# A nanobody against inositol-1-monophosphatase

The target is inositol-1-monophosphatase from Cardiobacteriales, an enzyme that removes the phosphate from inositol monophosphate. The binding site combines a long, largely acidic loop, neighboring strands and a partly hydrophobic patch bordered by an aspartate. The binder is a 123-residue nanobody.

Target sequence (possibly one domain of the protein): MLTIARRAAEEAGKILQMGLRQLDQIQIEEKGRGDLVSVVDRRAEEVIKNILLEKFPQHDFLGEEFGETRAQAEESEFCWVIDPLDGTTNFLHGLPQFAVSIGLLKRGKPELGVVYNPATEEWFTAARGEGAQLNGRKLRVSGLRDGGRAIVATGFPFRYPDLMPRQYALLQSVLQEIADVRRLGSASLDLCFVAANRVDAFFEMGLKPWDICAGILIAQEAGAIVTDLAGQHTMLDSGNIVAANTYLHSILLQQIAAA

Starting nanobody: QVQLQESGGGLVQAGGSLRLSCAASGQTFSSLNFGWFRQAPGKEREFVALIRSSGNPTYYADSVQGRFTISRDNAETTVYLQMNSLKPEDTAVYYCAATAGFARFRAVNYDYWGQGTQVTVSS

Folding the sequences together gives this model.
């Protein structure tokens, strides 16, 4: 399953890179950029869906663009959860922080994950019980215990204005104990960066399952504690998530509760 | 450990209404996703409705869309299935199910199950 998921992500990545060249080489009006990205998103998800469901016709599928596809099988343990382009705003602006995210749920729980950044050619992969890798190298989260030396990645829920006051309060409270913040623009890559020890922690609210499904497993297999904002395991439903090593995760939950 | 107990089943004429209840006990009701499933005699268990821990979104099988409504009451730790415009085809044992995992329309996604309650719709 991982080999086929990597092939699906590779083909989607080619579509993203061609779309990026078009945005860069043509002085397209803002409306035209949005139309191009919509086409790129749909083509990328279509390629992923076709590759996965041709090989696994008995699996279910949940994608950002095409929604749910239910297999005809009487029982199905597996569901693919896909975001063909995480980091759309970065993509539109030519910033190379975006990714294809392919996650697999087994019985509703993350089993396999691929996050591919075609601009940097970085493959973040994991399978349950087999660890996490970046381009074939094993990943391990930070061992840092001192929040005063740590950085946390996060995002702002601009699509949900009612959540913005809460986000400000959370960030203010977290920064009492964590030294600095990064707002990188891709939740799937933020989780991968925790796994790769590039940032020490991540938290965000209001995400969709396809934003985090693959990244949850990748971070967990690299040794992260991954929960919602209350320390429970409902991240895929709530869209609320905290990921870090055990020491910083505890600090984050304390500061989140105090906000 | 989560324990589920359904109630409210019974006999009703076609076109009638019933409201099923699922009382949950144990920890963390507010963090659970709930589904209703049903099994008619000689048939496989099928998905009916799903409500997520946040109370949204809700999902329904095509066969019940527009007639059934799932809801939850966190204060009473209870999930409801309001069944309107009942048809003889709705006759089945109805099961309440729950999980902390990402719940969808497959029974294998659910970790906790009730014993079921019979609904019979006479023509």

Residues are numbered sequentially along each chain, not by an antibody scheme. Nothing here has been tested at the bench: all structures and effects on binding are a model's predictions.

At the start, the binder's CDR3 lies across the target's D60, its loop from R70 to E77, its R107–K109 turn and the patch formed by L62, L105, P209 and L236. CDR1 and CDR2 meet target D237. All mutations are in the nanobody, and each design is compared with the parent sequence, meaning the best one so far.

## CDR3 and the contacts around it

Design 1 is A100S/F105S. Binder A100 grazes target H233 and T234, while F105 packs against target D60 and R70. The pair is predicted to strengthen binding and becomes the parent sequence. S100 keeps the light contacts of alanine, and S105 only brushes R70. Binder R104 now packs on D60, and binder R106 on R70. Removing the ring may make room for these arginines, although neither mutation is tested alone.

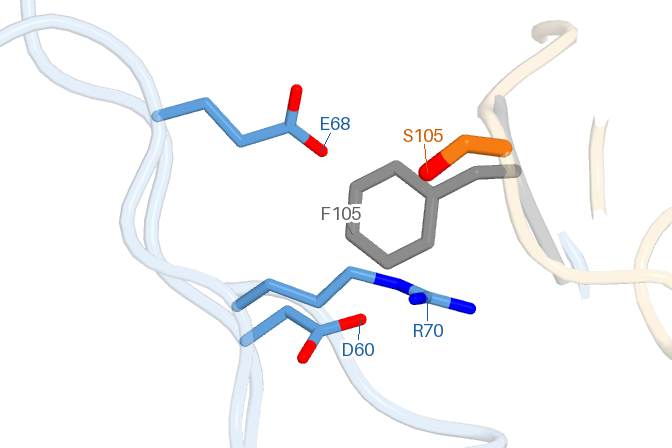
F105S near target D60, E68 and R70, with the old side chain in gray, the new one in orange and target residues in blue. Throughout, dashed lines are the polar contacts of just the one model drawn; the discussion ignores those that don't recur across predictions.

Design 2 is F102N. The binder's phenylalanine sits against target L62, L105, G108, P209, L236 and D237, with a backbone-to-backbone hydrogen bond to G108. By the model, this variant is far less likely to bind, and no reliable pose emerges. Asparagine has the same backbone, but its short, polar side chain probably cannot cover the leucines and proline as a ring does.

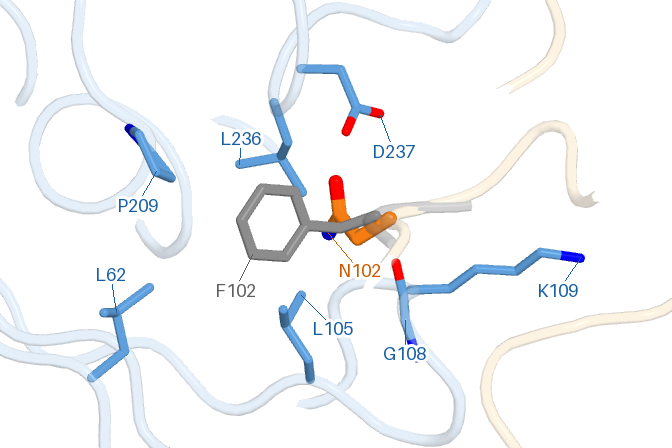
F102N, laid onto the parent's pose, with target L62, L105, G108, P209, L236 and D237.

Design 3 is S31I/N33L/R52A/V108I. Binder S31 touches target Q232, N33 hydrogen-bonds to target D237, and R52 forms a salt bridge with the same aspartate. Binder V108 packs on target E77 and R107 and makes a backbone hydrogen bond to the latter. The combination comes out far behind in the prediction, without a trustworthy placement. Taking away the polar partners of D237 could be costly, as could the added bulk at 31 or 108, but these effects cannot be separated.

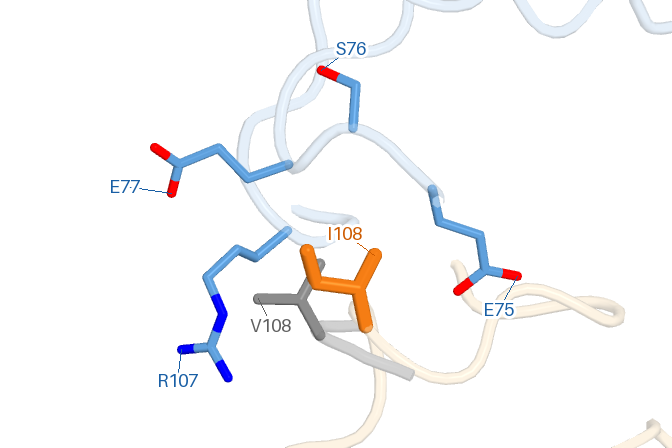
V108I beside target E75, S76, E77 and R107.

Design 4, N33Q, lengthens the CDR1 side chain that hydrogen-bonds to target D237. It scores above the parent in the prediction and is carried forward. Q33 now packs against D237, and binder S53 takes up hydrogen bonding to that aspartate, while binder F102 loses its packing on target G108. The extra methylene may let CDR1 and CDR2 settle around D237 more comfortably.

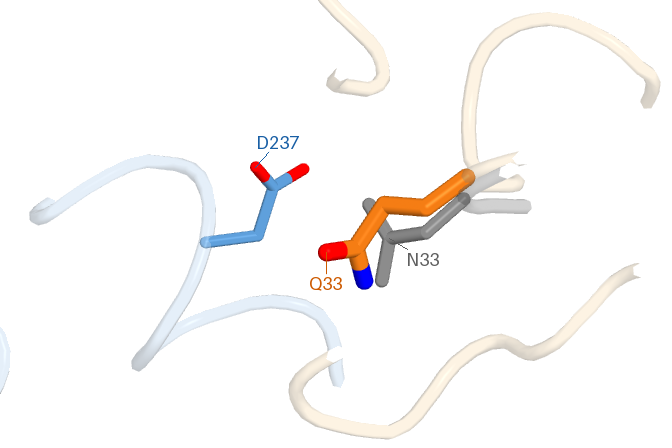
N33Q next to target D237.

Design 5 is R104K/R106N. Binder R104 forms salt bridges with target D60 and E68 and packs on C79. Binder R106 also pairs with D60, lies against target S76 and the like-charged R70, and hydrogen-bonds to the backbone of A71, A73 and E74. The change is computed to be strongly unfavorable, and the model cannot place the binder with confidence. Lysine keeps the charge at 104, whereas asparagine gives up both charge and reach at 106. That makes R106N the likelier cause, though this design cannot prove it.

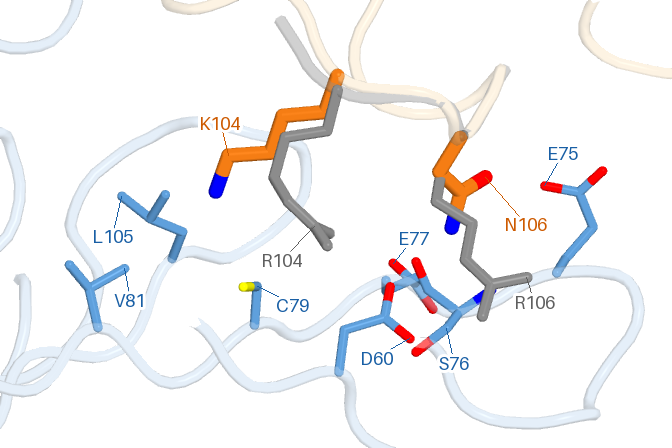
R104K and R106N, laid onto the parent's pose, with target residues including D60, E75, S76, E77 and C79.

## CDR1, CDR2 and the base of the hydrophobic patch

Design 6 is S31V/R52K. In the current parent, binder S31 lightly touches target T234, and R52 packs on target D237 without a salt bridge. The pair is predicted to weaken binding. Yet V31 packs on Q232 and T234, and K52 makes a salt bridge with D237, so the contacts do not explain the loss. Added contacts need not improve a design.

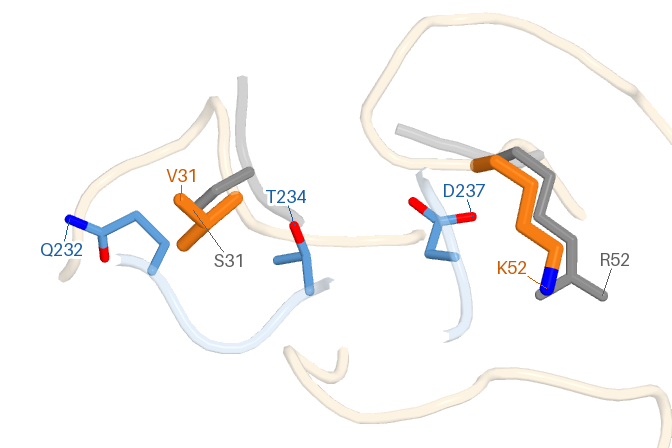
S31V and R52K with target Q232, T234 and D237.

Design 7, R52D, reverses the charge of the CDR2 residue resting on target D237. The prediction is essentially unchanged, and the parent stays. D52 still packs on D237, and binder N109 gains a hydrogen bond to the backbone of target G108. Since an acid is tolerated beside an acid, positive charge at 52 seems to contribute little in this background.

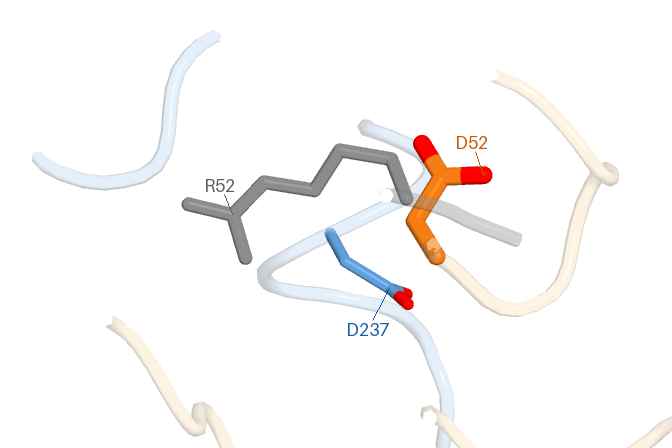
R52D beside target D237.

Design 8, G101Q, adds a side chain where the binder's glycine just reaches target G108. It comes out level with the parent in the prediction and is not kept. Q101 packs on target G108 and K109, but binder D111 loses its salt bridge to K109. The gain and the loss may cancel.

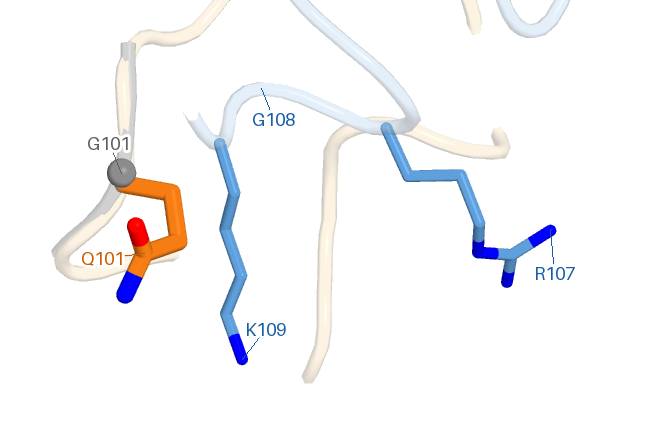
G101Q at target R107, G108 and K109.

Design 9 is S31R, at the CDR1 serine that grazes target T234. Predicted binding weakens sharply, and no dependable pose is found. A long, charged side chain may not fit beside the target's Q232–T234 loop. Crowding here would also be consistent with the earlier designs carrying isoleucine or valine at 31, although those had other mutations.

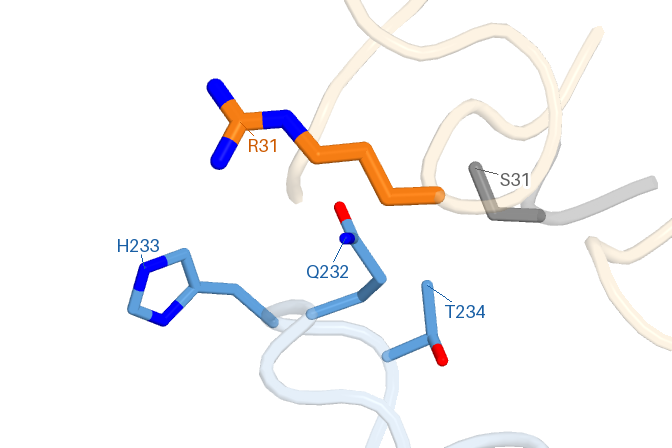
S31R near target Q232, H233 and T234.

## CDR3 against the target's strands and loops

Design 10, F102Y, adds a hydroxyl to the binder's ring on target L62, L105, P209, L236 and D237. The model rates it more likely to bind, and it becomes the parent sequence. Y102 keeps the backbone hydrogen bond to target G108 and the same packing, except on L62. Preserving the ring probably explains why tyrosine is accepted where asparagine is not. The hydroxyl has no evident partner, so the gain itself is unexplained.

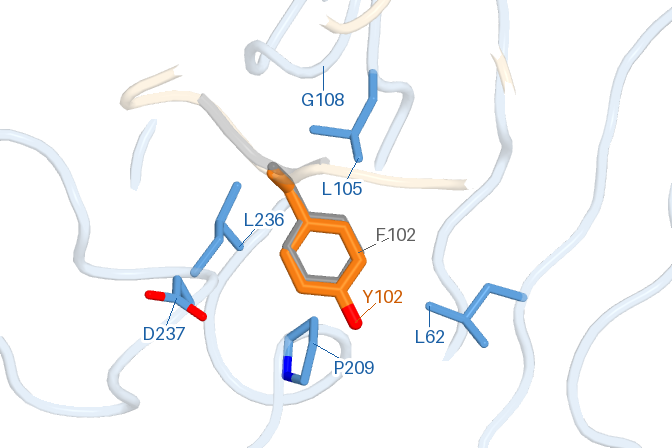
F102Y among target L62, L105, G108, P209, L236 and D237.

Design 11 is N109F. The binder's asparagine makes only glancing contact with target R107 and G108. The mutation is computed to be unfavorable and is set aside. F109 packs on target E77, R107 and G108, but binder R104 loses its packing on target D60, and framework residue E44 loses contact with target E74. In these surroundings, the ring may fit only by shifting other parts of the binder.

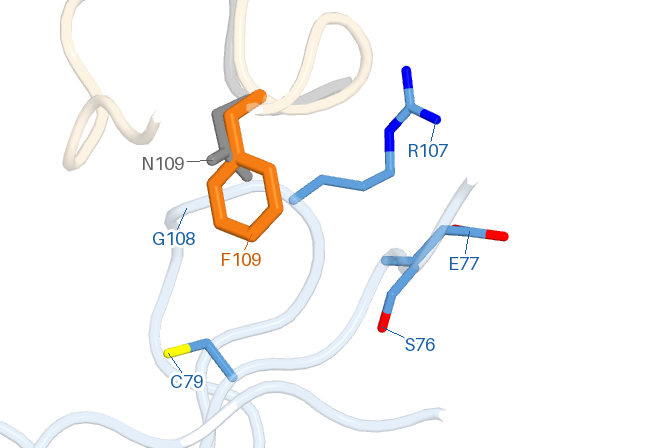
N109F with target S76, E77, C79, R107 and G108.

Design 12 is R104S/V108S/N109F/D111E. Binder R104 bridges to target D60 and E68 and packs on C79, and V108 packs on target E77 and R107. Binder N109 skims target R107 and G108, and D111 pairs with target K109. Together the mutations come out ahead in the prediction, giving a new parent sequence.

S104 has no lasting target contact, S108 hydrogen-bonds to the backbone of target S76, and E111 keeps the salt bridge. F109 packs on target E77, R107 and G108 and now also reaches C79. Binder Y102 gains packing on target G108 and loses it on D237, while binder S105 loses a backbone hydrogen bond to target R70 and binder E44 leaves target E74. The smaller residues at 104 and 108 plausibly clear space for the ring, which would explain why N109F fares differently alone. No single mutation can take the credit.

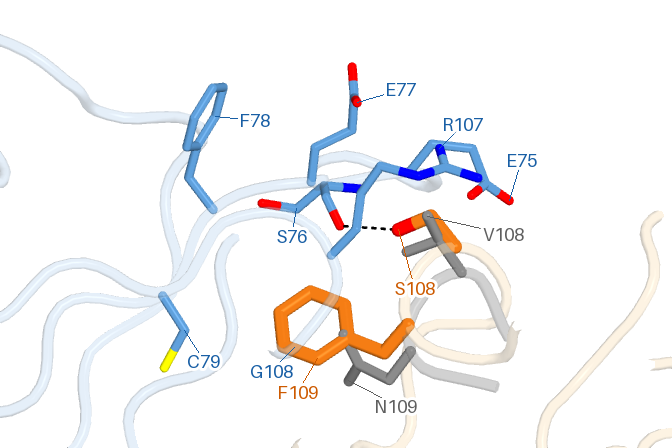
N109F and V108S with target residues including S76, E77, C79, R107 and G108.

Design 13 is Q33K/R52N/G101Q/R106L. Binder Q33 and R52 rest on target D237, and G101 brushes target G108 and K109. Binder R106 holds its salt bridge to target D60 and its hydrogen bonds to the backbone of A71, A73 and E74. This variant scores far below the parent in the prediction and has no credible pose. Leucine can make none of the arginine's polar side-chain contacts, and earlier single mutations at 52 and 101 were neutral. Suspicion therefore falls on R106L, though Q33K may contribute.

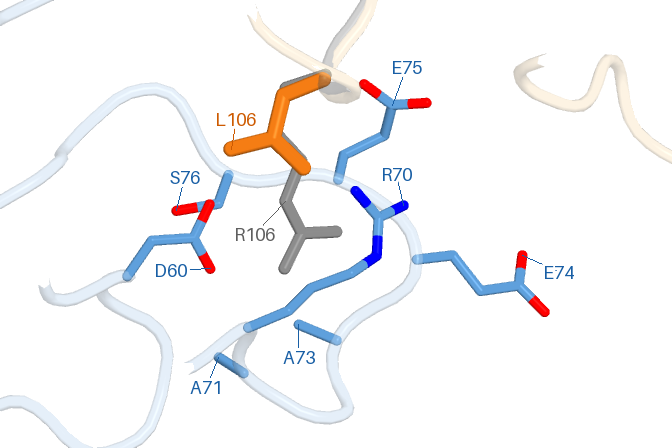
R106L, laid onto the parent's pose, with target D60, R70, A71, A73, E74, E75 and S76.

## Side chains across the three CDRs

Design 14, S31A, removes the hydroxyl from a CDR1 residue that now packs on target Q232. Predicted binding barely changes, so serine stays. A31 keeps the contact, and binder E44 again touches target E74. Taken with the larger replacements, this suggests that small size matters more at 31 than hydrogen bonding.

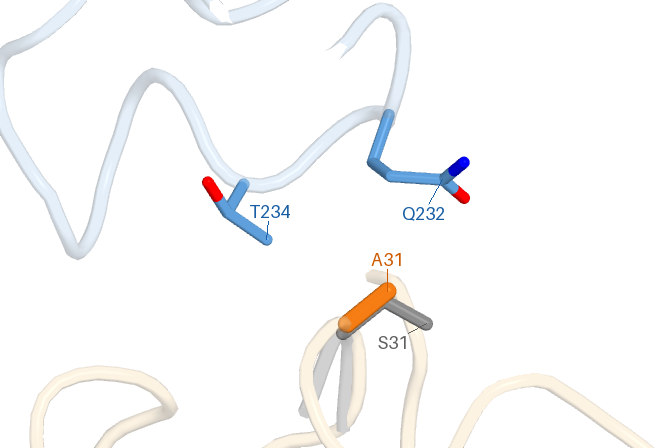
S31A beside target Q232 and T234.

Design 15, F109L, replaces the binder's ring on target E77, C79, R107 and G108. By the model, the variant is much less likely to bind, and its placement is uncertain. Leucine is hydrophobic too, but it is smaller and lacks a flat face. With serines at 104 and 108, the interface seems to depend on the ring to fill this space.

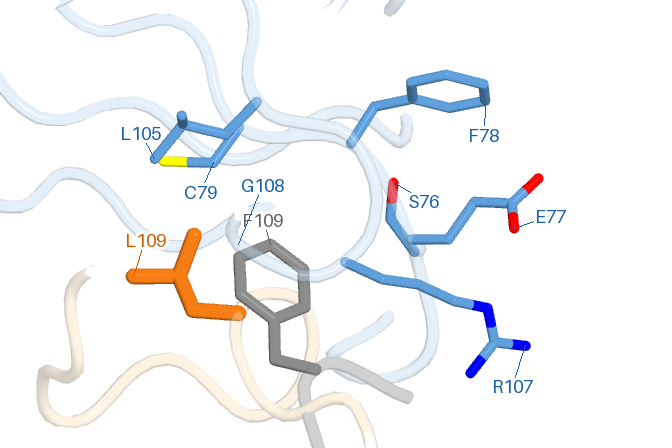
F109L with target residues including E77, C79, R107 and G108.

Design 16 is A107S, at a CDR3 alanine with no stable target contact. It scores about the same as the parent in the prediction and is not adopted. S107 gains a hydrogen bond to target E75. Such a bond may add little if it merely replaces bonds to water.

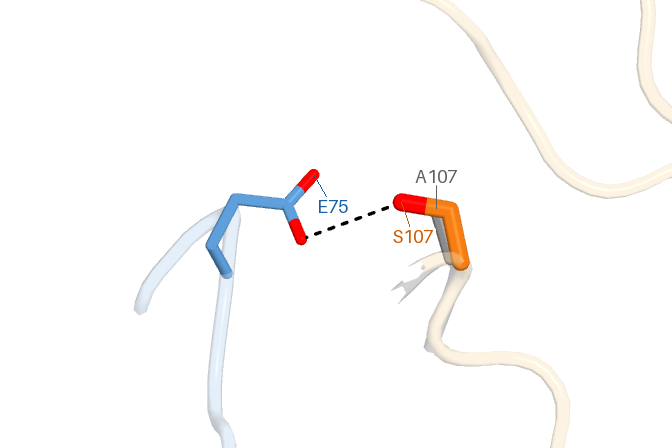
A107S next to target E75.

Design 17 is N56D, at a CDR2 asparagine that makes no consistent contact with the target. The change is computed to be neutral, and the parent is retained. D56 also stays clear of the target, probably too far away for its charge to matter, while binder E44 regains contact with target E74.

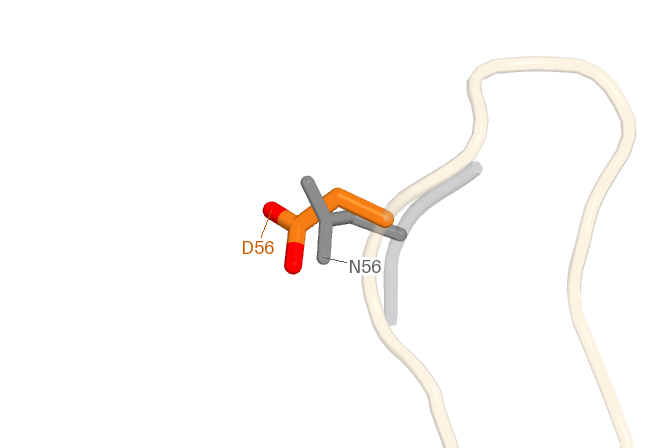
N56D, with no target residue close enough to be drawn.

## What this target wants from a binder

The best sequence is design 12, which carries N33Q/A100S/F102Y/R104S/F105S/V108S/N109F/D111E. It comes out far ahead of the starting nanobody in the prediction, with moderate confidence in the modelled interface.

Final nanobody: QVQLQESGGGLVQAGGSLRLSCAASGQTFSSLQFGWFRQAPGKEREFVALIRSSGNPTYYADSVQGRFTISRDNAETTVYLQMNSLKPEDTAVYYCAATSGYASSRASFYEYWGQGTQVTVSS

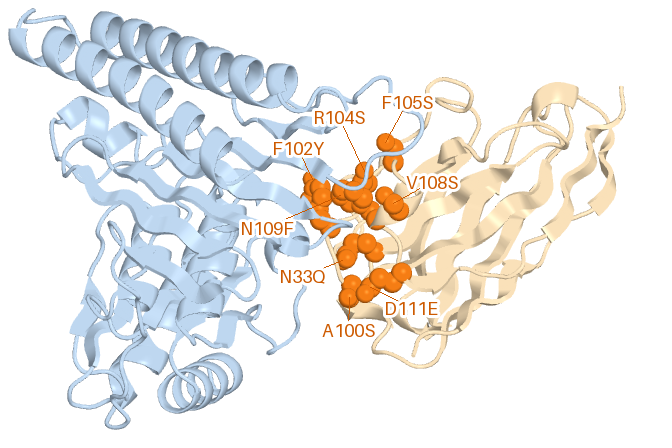
The final complex, with the target in pale blue, the binder in pale orange and side chains that differ from the start as orange spheres.

The predictions favor an interface built on CDR3. Binder position 102 needs an aromatic ring, preferably tyrosine, on the target's L62, L105, P209 and L236 patch. At 109 they favor phenylalanine against target E77, C79, R107 and G108, but only with the accompanying changes, which include serines at 104 and 108. Arginine at 106 appears to anchor target D60 and the loop backbone, although it is never mutated alone.

Around this core, the favored binder has glutamine at 33 against target D237, serine at 105 near target R70, an acid at 111 facing target K109, and serine or alanine at 31. Binder positions 52, 56, 101 and 107 tolerate the single substitutions tried, with no predicted gain. The changes to avoid, by the model, are bulk at 31, loss of either aromatic ring, replacement of R106, and adding the ring at 109 while its neighbors remain large.